# Editing a nanobody against a Streptomyces anti-sigma factor antagonist

The surface this nanobody covers is formed mainly by two helical stretches of its target, an anti-sigma factor antagonist from Streptomyces. Leucines and a methionine make a nonpolar patch there, interspersed with serine, threonine and arginine. All structures and binding outcomes here are computed predictions, not measurements.

The target, possibly one domain of the protein: MVAQVVAQEGGADVVALVGEIDYDSAQVFSDCLLDRLADAAGGEGGPRPCRVVLDLSAMGFMDSYGLSRVLAHERLLRASGGWLRLAAPHGQTRRLLETTGMEDVLPVHPDVPSALAGADRPGPAESL

The starting nanobody: EVQLVESGGGLVQAGGSLRLSCVASGINIENRILAWYRQPPGNERDWVATIVIEFEFYADSVKGRFTVSRDNAKNTLYLQMNSLEPEDTATYYCWDYKTDIWGQGTLVTVSS

Predicted starting complex, target first:
């Protein structure tokens, strides 16, 4: 599994996830997101909100542990005053998000431009 | 063989409470994605609640009234339903994402 910042657009990082996220690989994802949080907190201009689009177009598989790590980091970014948005889920990952009700909880978008542009639906759990 | 068996449904007056159980066999429910769905008479199956390891999520229509939980020692998923309304009348199903197995359902009827 690979997690890499591939673009920075309008104050947000686009992080591409490639391969599979599960118990053994989720640390790669977590390390990438924690690095983004640290960069946002310690930048030379002072702390700023951490904003991330996860590009899932190359994600082949996500299990329960992978989803729990995505949810945990969404809460951390939201607590920073930022956000975490998902873009371009497909195949098994799309089915996971649809059938578990996560599309009502996480900001899921059909592509990266849509995720960058806006704010169609924040998760209904932002007050929890 | 994987089985999910719901129980605890019945007739209850509006404002009442029920606790549904879903006993699993053939799988260990620890560290899984499990959900409750409901199917009102003559309607489609609607999502109610999902548990993802330590996270719990709810449909807007049940937030604050319903609680999903699991007891790993009993291999059992629960749905505590409080402040029941006639609109909660449905057959309730538990579901395991990984195996795509559903229970046979338990009927909840809420009378006004």
């Amino acid at each position: 599994m690979v997690a890499q910042v591939v673009a920075q657009e309008g104050g947000a990082d686009v992080v591409a996830l490639v391969g599979e996220i599960d118990y053994d690989s989720a640390q790669v994802f977590s390390d990438c997101l924690l690095d983004r949080l640290a960069d946002a907190a310690g930048g030379e201009g002072g702390p700023r909100p951490c904003r991330v689009v996860l590009d899932l177009s190359a994600m082949g598989f996500m299990d329960s542990y992978g989803l729990s790590r995505v949810l945990a980091h969404e809460r951390l970014l939201r607590a920073s005053g930022g956000w975490l948005r998902l873009a371009a889920p497909h195949g098994q990952t799309r089915r996971l998000l649809e059938t578990t009700g996560m599309e009502d909880v996480l900001p899921v978008h059909p592509d990266v431009p849509s995720a960058l542009a806006g704010a169609d639906r924040p998760g209904p759990a932002e007050s929890l | 063989e994987v089985q999910l068996v719901e129980s605890g449904g019945g007739l209850v007056q509006a404002g009442g409470s029920l606790r549904l159980s879903c006993v699993a066999s053939g799988i260990n429910i620890e560290n899984r994605i499990l959900a409750w769905y409901r199917q009102p008479p003559g309607n489609e199956r609607d999502w109610v609640a999902t548990i993802v390891i330590e996270f719990e999520f709810y449909a807007d229509s049940v937030k604050g009234r319903f609680t999903v939980s699991r007891d790993n020692a009993k291999n059992t998923l629960y749905l505590q339903m409080n402040s029941l309304e006639p609109e909660d009348t449905a057959t309730y199903y538990c579901w395991d994402y990984k195996t795509d197995i559903w229970g046979q359902g338990t009927l909840v009827t809420v009378s006004s």

Numbering runs sequentially along each chain, with no antibody scheme. The binder's CDR2 lies along the target helix from S64 to R75, while its CDR3 meets the target stretch from Q92 to T99. Each mutant is made from, and compared with, the incumbent, the best design so far.

## K to E at position 98

The binder's K98, in CDR3, has no steady contact with the target. The mutant scores above the starting design and becomes the incumbent. E98 makes no steady contact either, and binder D100 loses its salt bridge to target R95, so the contacts do not explain the gain.

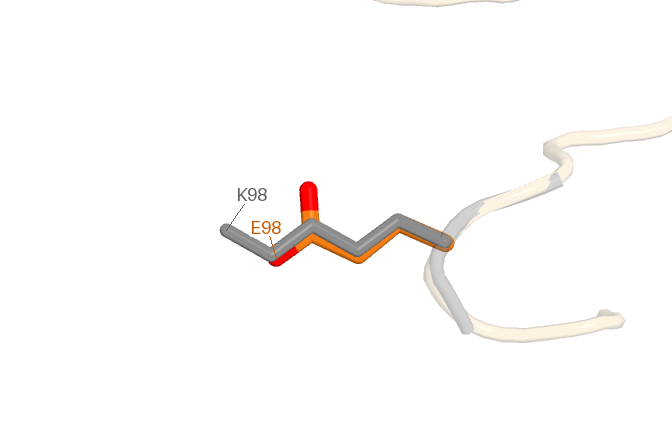
K to E at position 98, with no target residue near enough to draw; close-ups show old side chains in gray, new ones in orange and target residues in blue. Dashes in these pictures mark polar contacts in a single prediction; the text goes by what most predictions agree on, which may be fewer bonds.

## I to Q at position 33

In CDR1, I33 rests against target S64 and T100. Glutamine ranks far lower, and the model cannot place the mutant reliably. A polar amide probably suits this spot less well than a branched hydrocarbon.

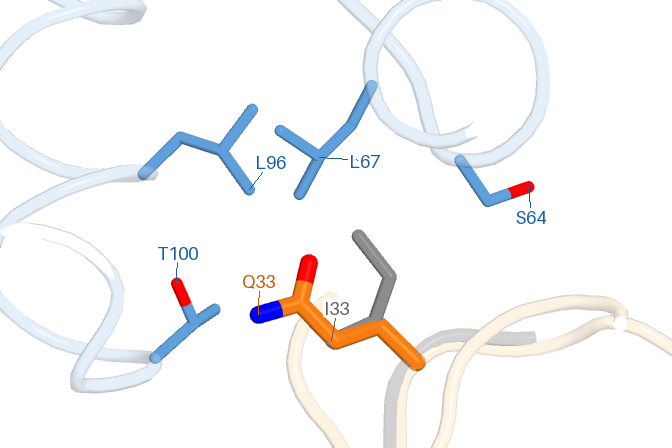
I to Q at position 33, overlaid on the incumbent's pose, with target S64, L67, L96 and T100.

## V to L at position 52 and Y to W at position 97

Binder V52 touches target L67, S68 and L71, while binder Y97 hydrogen-bonds to target Q92 and lies against L96. The double mutant underperforms badly in silico, with no dependable pose. Both edits add bulk, and either could crowd the interface.

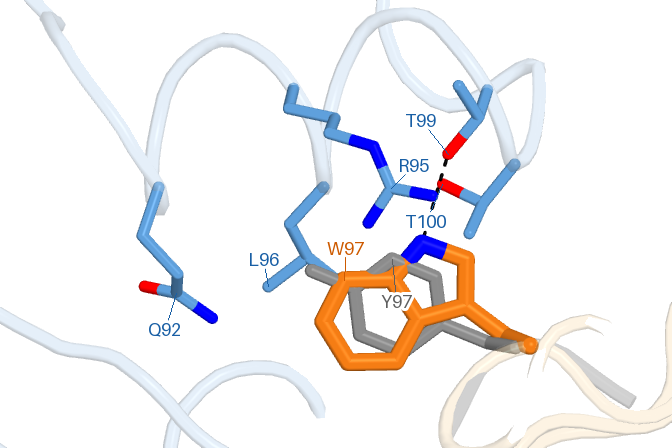
Y to W at position 97, with target Q92, R95, L96, T99 and T100.

## N to D at position 31

N31 in CDR1 makes a backbone hydrogen bond to target S64. Aspartate scores about level with the incumbent and is not carried forward. The bond survives, as one might expect of a backbone interaction, and binder W47 picks up target D104.

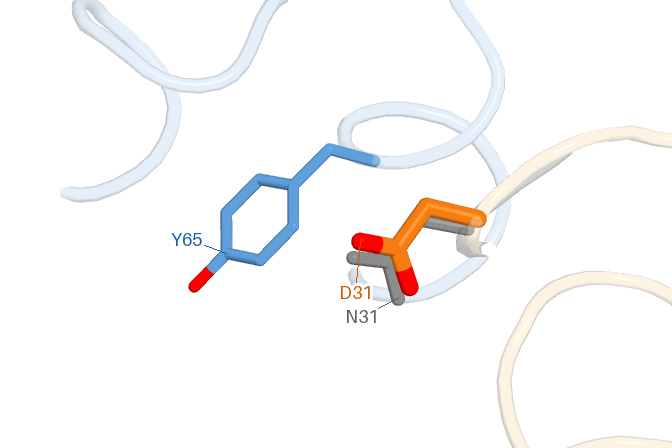
N to D at position 31, beside target Y65.

## I to V at position 53 and F to Y at position 55

These CDR2 residues share a target helix, I53 touching its S64, Y65 and S68, and F55 its S68, L71 and A72. By the model, the mutant is much less likely to bind. Its placement is uncertain, and this pair alone cannot separate the lost methyl from the added hydroxyl.

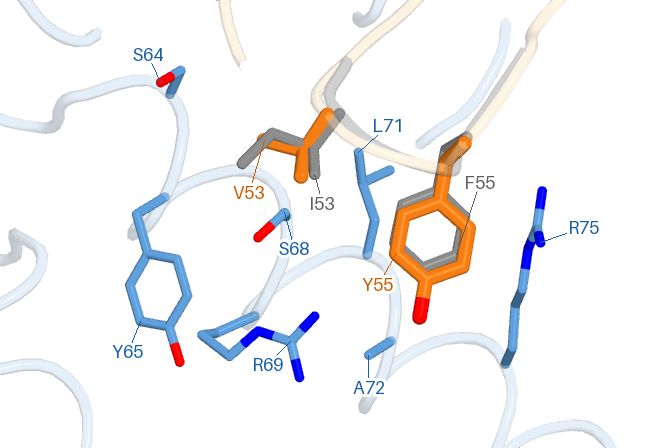
I to V at position 53 and F to Y at position 55, along the target helix from S64 to R75.

## F to W at position 55

Here only binder F55, over target S68, L71 and A72, changes. The ranking is essentially unmoved, and phenylalanine stays. W55 keeps those contacts, reaches target R75 and hydrogen-bonds to S68. Elsewhere, the binder's D100 regains its salt bridge to target R95, but its E54 loses one to target R69, so gains and losses may cancel.

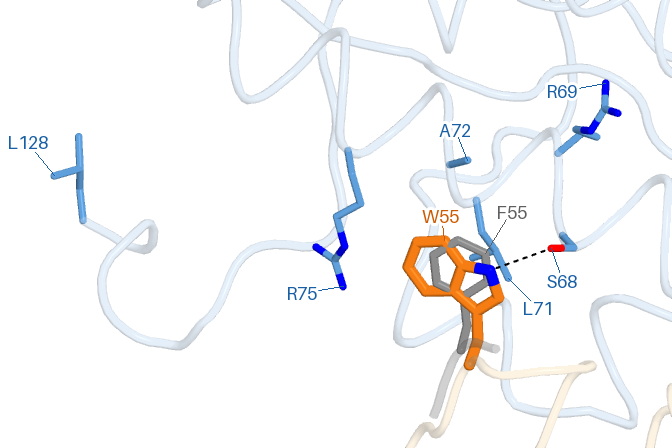
F to W at position 55, with target S68, R69, L71, A72, R75 and L128.

## R to A at position 32 and Y to F at position 97

Binder R32 only grazes target S64, and binder Y97 contacts target Q92 and L96. This mutant is predicted to bind much more tightly and becomes the incumbent.

A32 remains marginal to the interface. F97 gives up the hydrogen bond but nestles against target Q92, R95 and L96. Nearby, binder I33 trades target T100 for L96, and binder V52 trades target S68 for S64. The plain ring may seat better, or removing the arginine may let CDR1 settle; neither edit can take sole credit.

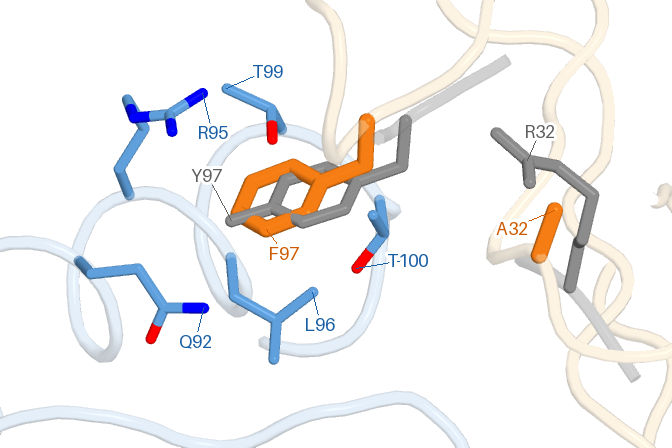
R to A at position 32 and Y to F at position 97, with target Q92, R95, L96, T99 and T100.

## I to L at position 33, F to Y at position 55 and F to K at position 97

Binder I33 and F97 both touch target L96, and binder F55 now spans target S68, L71, A72 and R75. The triple mutant scores far below the incumbent, and no trustworthy complex emerges. A lysine near target R95 could be repelled, but any of the edits may be responsible.

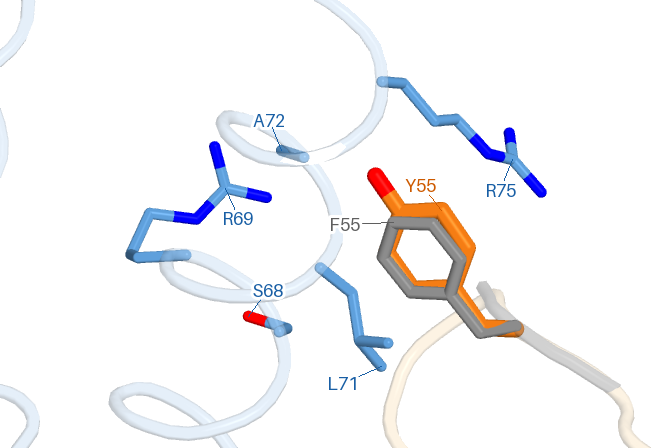
F to Y at position 55, overlaid on the incumbent's pose, with target S68, R69, L71, A72 and R75.

## V to I at position 52

Binder V52 now sits against target S64 and L67. Adding one methyl group makes the design rank far lower. I52 keeps both contacts and reaches target M102, while binder W95 loses target T100. The space may be too tight for more than valine, which would also fit the earlier leucine mutant.

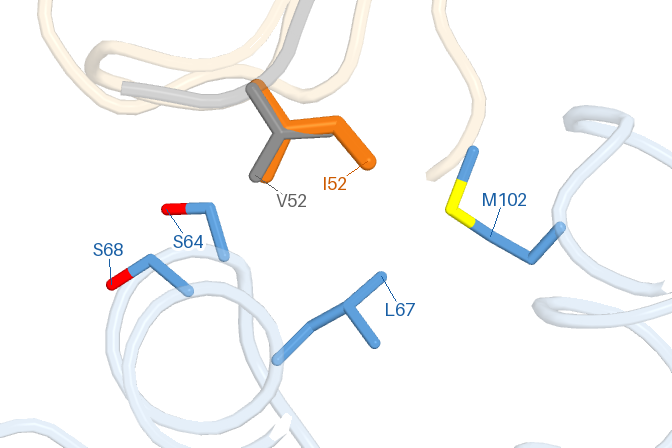
V to I at position 52, with target S64, L67, S68 and M102.

## F to Y at position 55

This time tyrosine alone replaces the binder ring covering target S68, L71, A72 and R75. Predicted binding is much weaker. Y55 retains all those contacts and even hydrogen-bonds to the backbone of target A72, so the contacts offer no explanation. Stripping water from the hydroxyl may cost more than that bond returns.

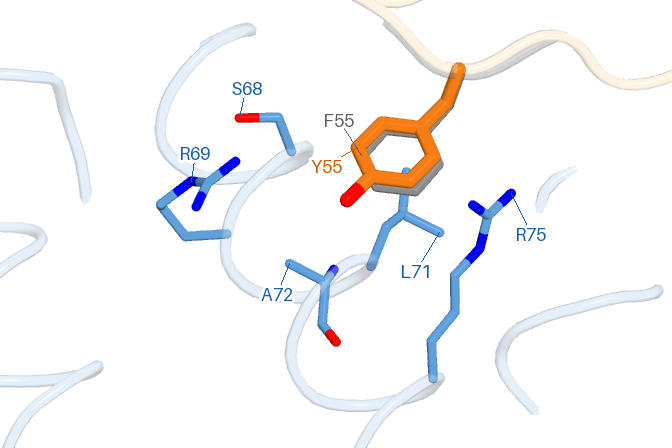
F to Y at position 55, with target S68, R69, L71, A72 and R75.

## F to W at position 97

Binder F97 lies against target Q92, R95 and L96. With tryptophan, the mutant underperforms heavily in silico and finds no convincing pose. The double ring is probably too large here, a reading consistent with the earlier mutant carrying W97.

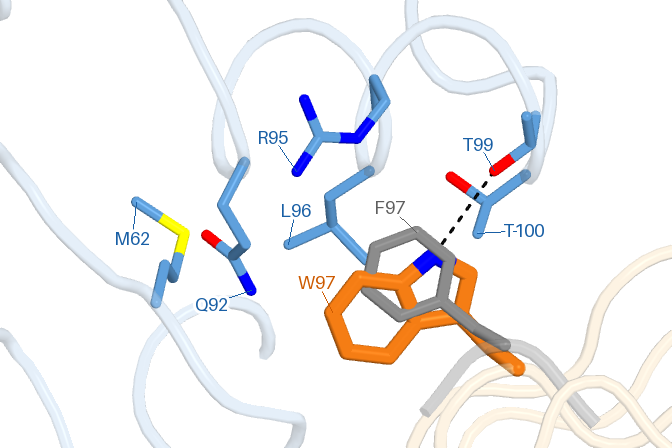
F to W at position 97, with target M62, Q92, R95, L96, T99 and T100.

## A to S at position 32 and F to H at position 97

Binder A32 just brushes target S64, while binder F97 covers target Q92, R95 and L96. The pair ranks far below the incumbent, without a reliable placement. Histidine may be too polar a partner for target L96, though the serine cannot be cleared.

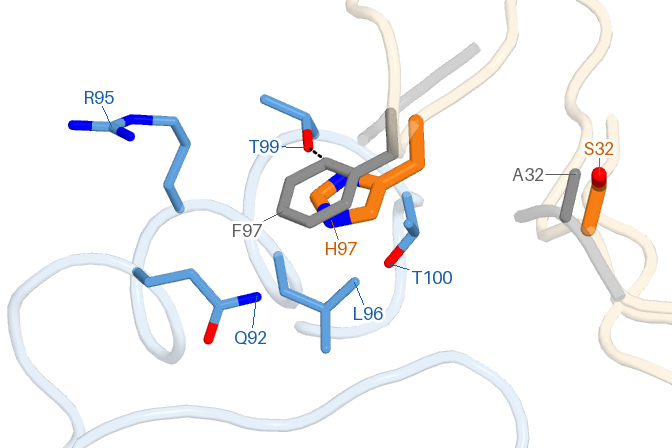
A to S at position 32 and F to H at position 97, with target Q92, R95, L96, T99 and T100.

## F to V at position 55

This edit removes the binder ring that reaches from target S68 to R75. The model finds the mutant far less likely to bind. V55 touches only target L71, so it seems too short to cover this face of the helix.

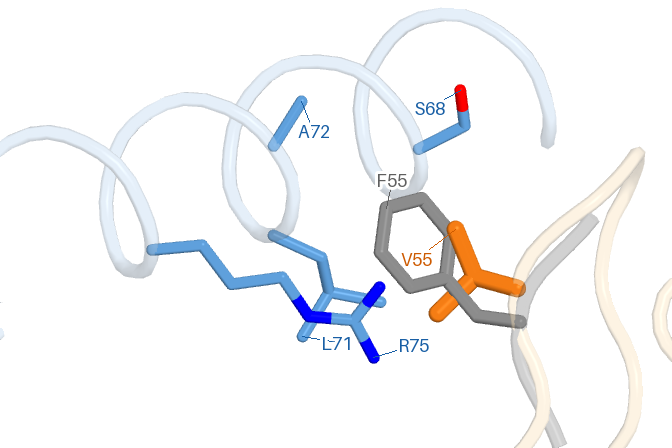
F to V at position 55, with target S68, L71, A72 and R75.

## F to T at position 57

F57 in CDR2 contacts target L71, M102 and V105. Threonine outperforms it in silico, and this mutant is the new incumbent. T57 lets go of L71 but keeps the other two, while binder T50 regains target M102 and binder W95 loses target T100. A smaller side chain may let the neighboring residues fit more comfortably.

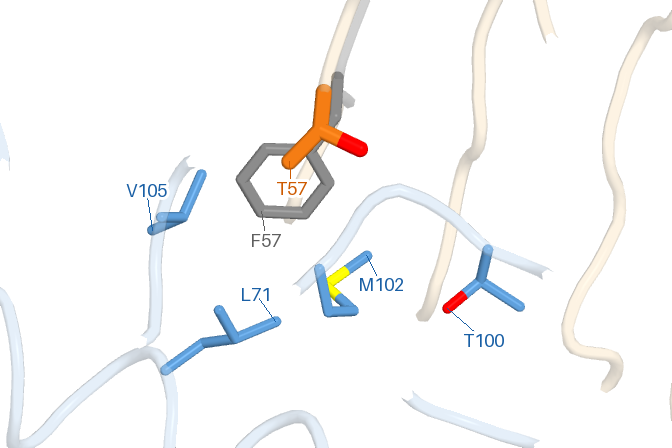
F to T at position 57, with target L71, T100, M102 and V105.

## F to L at position 55

Binder F55 still lies across target S68, L71, A72 and R75. Leucine scores far below it. L55 misses target R75, and other contacts shift, with binder I33 losing target L96 and binder F97 losing target Q92. Being nonpolar is apparently not enough, and a broad, flat ring may be needed.

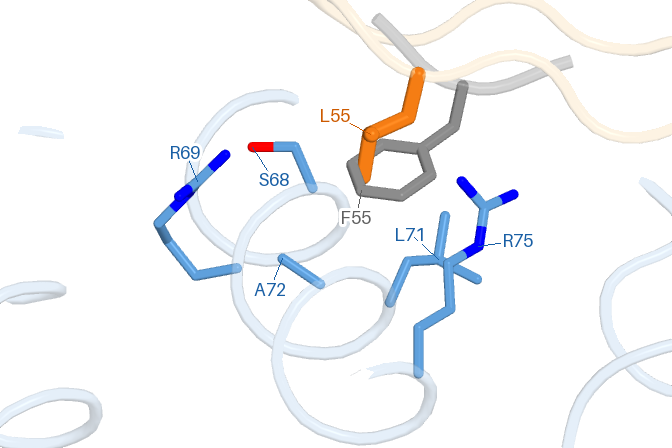
F to L at position 55, with target S68, R69, L71, A72 and R75.

## I to V at position 29, I to R at position 53 and E to L at position 56

Binder I29 and E56 have no steady target contacts, while binder I53 touches target S64, Y65 and S68. The mutant ranks higher and takes over as the incumbent.

V29 stays out of contact. R53 hydrogen-bonds to target S64 and still lies against Y65 and S68. L56 meets the target's C-terminal tail, touching E126, S127 and L128 and pairing backbones with E126. Binder I51, E54 and T57 also engage the tail. Removing a negative charge may let target E126 approach, although the three edits are not tested separately.

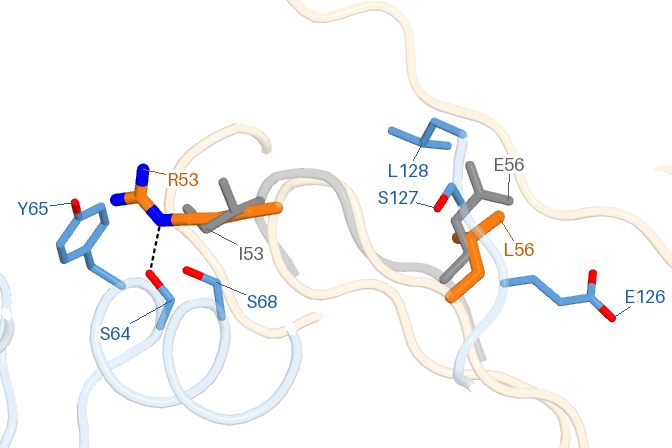
I to R at position 53 and E to L at position 56, with target S64, Y65, S68, E126, S127 and L128.

## The resulting design

The best design overall: EVQLVESGGGLVQAGGSLRLSCVASGINVENAILAWYRQPPGNERDWVATIVREFLTYADSVKGRFTVSRDNAKNTLYLQMNSLEPEDTATYYCWDFETDIWGQGTLVTVSS

It carries V29, A32, R53, L56, T57, F97 and E98. It ranks far above the starting nanobody, and its interface is modelled with confidence.

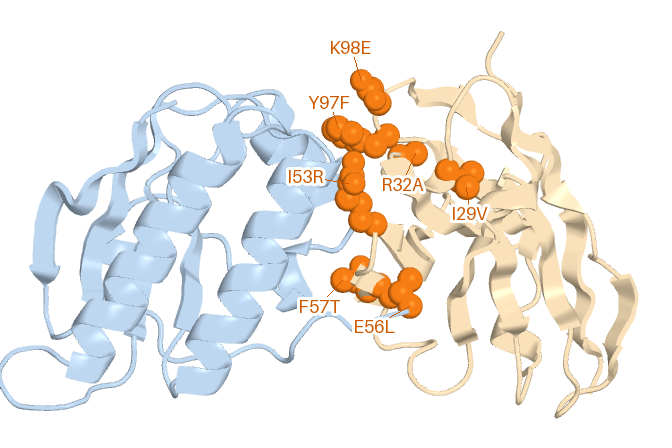
The final complex, with the target in pale blue, the binder in pale orange and side chains that differ from the start as orange spheres.

## What this target wants

The predictions favor a large aromatic at binder position 55, across target S68 to R75, where phenylalanine and tryptophan fare alike. They favor valine at 52 against target L67, isoleucine at 33 and phenylalanine at 97 against target L96, and a small threonine at 57 beside target M102 and V105. Binder Y37 and T50, never edited, hydrogen-bond to the backbones of target T99 and T100. Arginine at 53 and leucine at 56 belong to a favored combination that also engages the target's tail.

The predictions argue against tyrosine, valine or leucine at binder position 55, extra bulk at 52, glutamine at 33 and tryptophan at 97. Histidine and lysine at 97 are suspect too, though they appear only alongside other edits. On this surface, a close fit seems to matter more than an added hydrogen bond.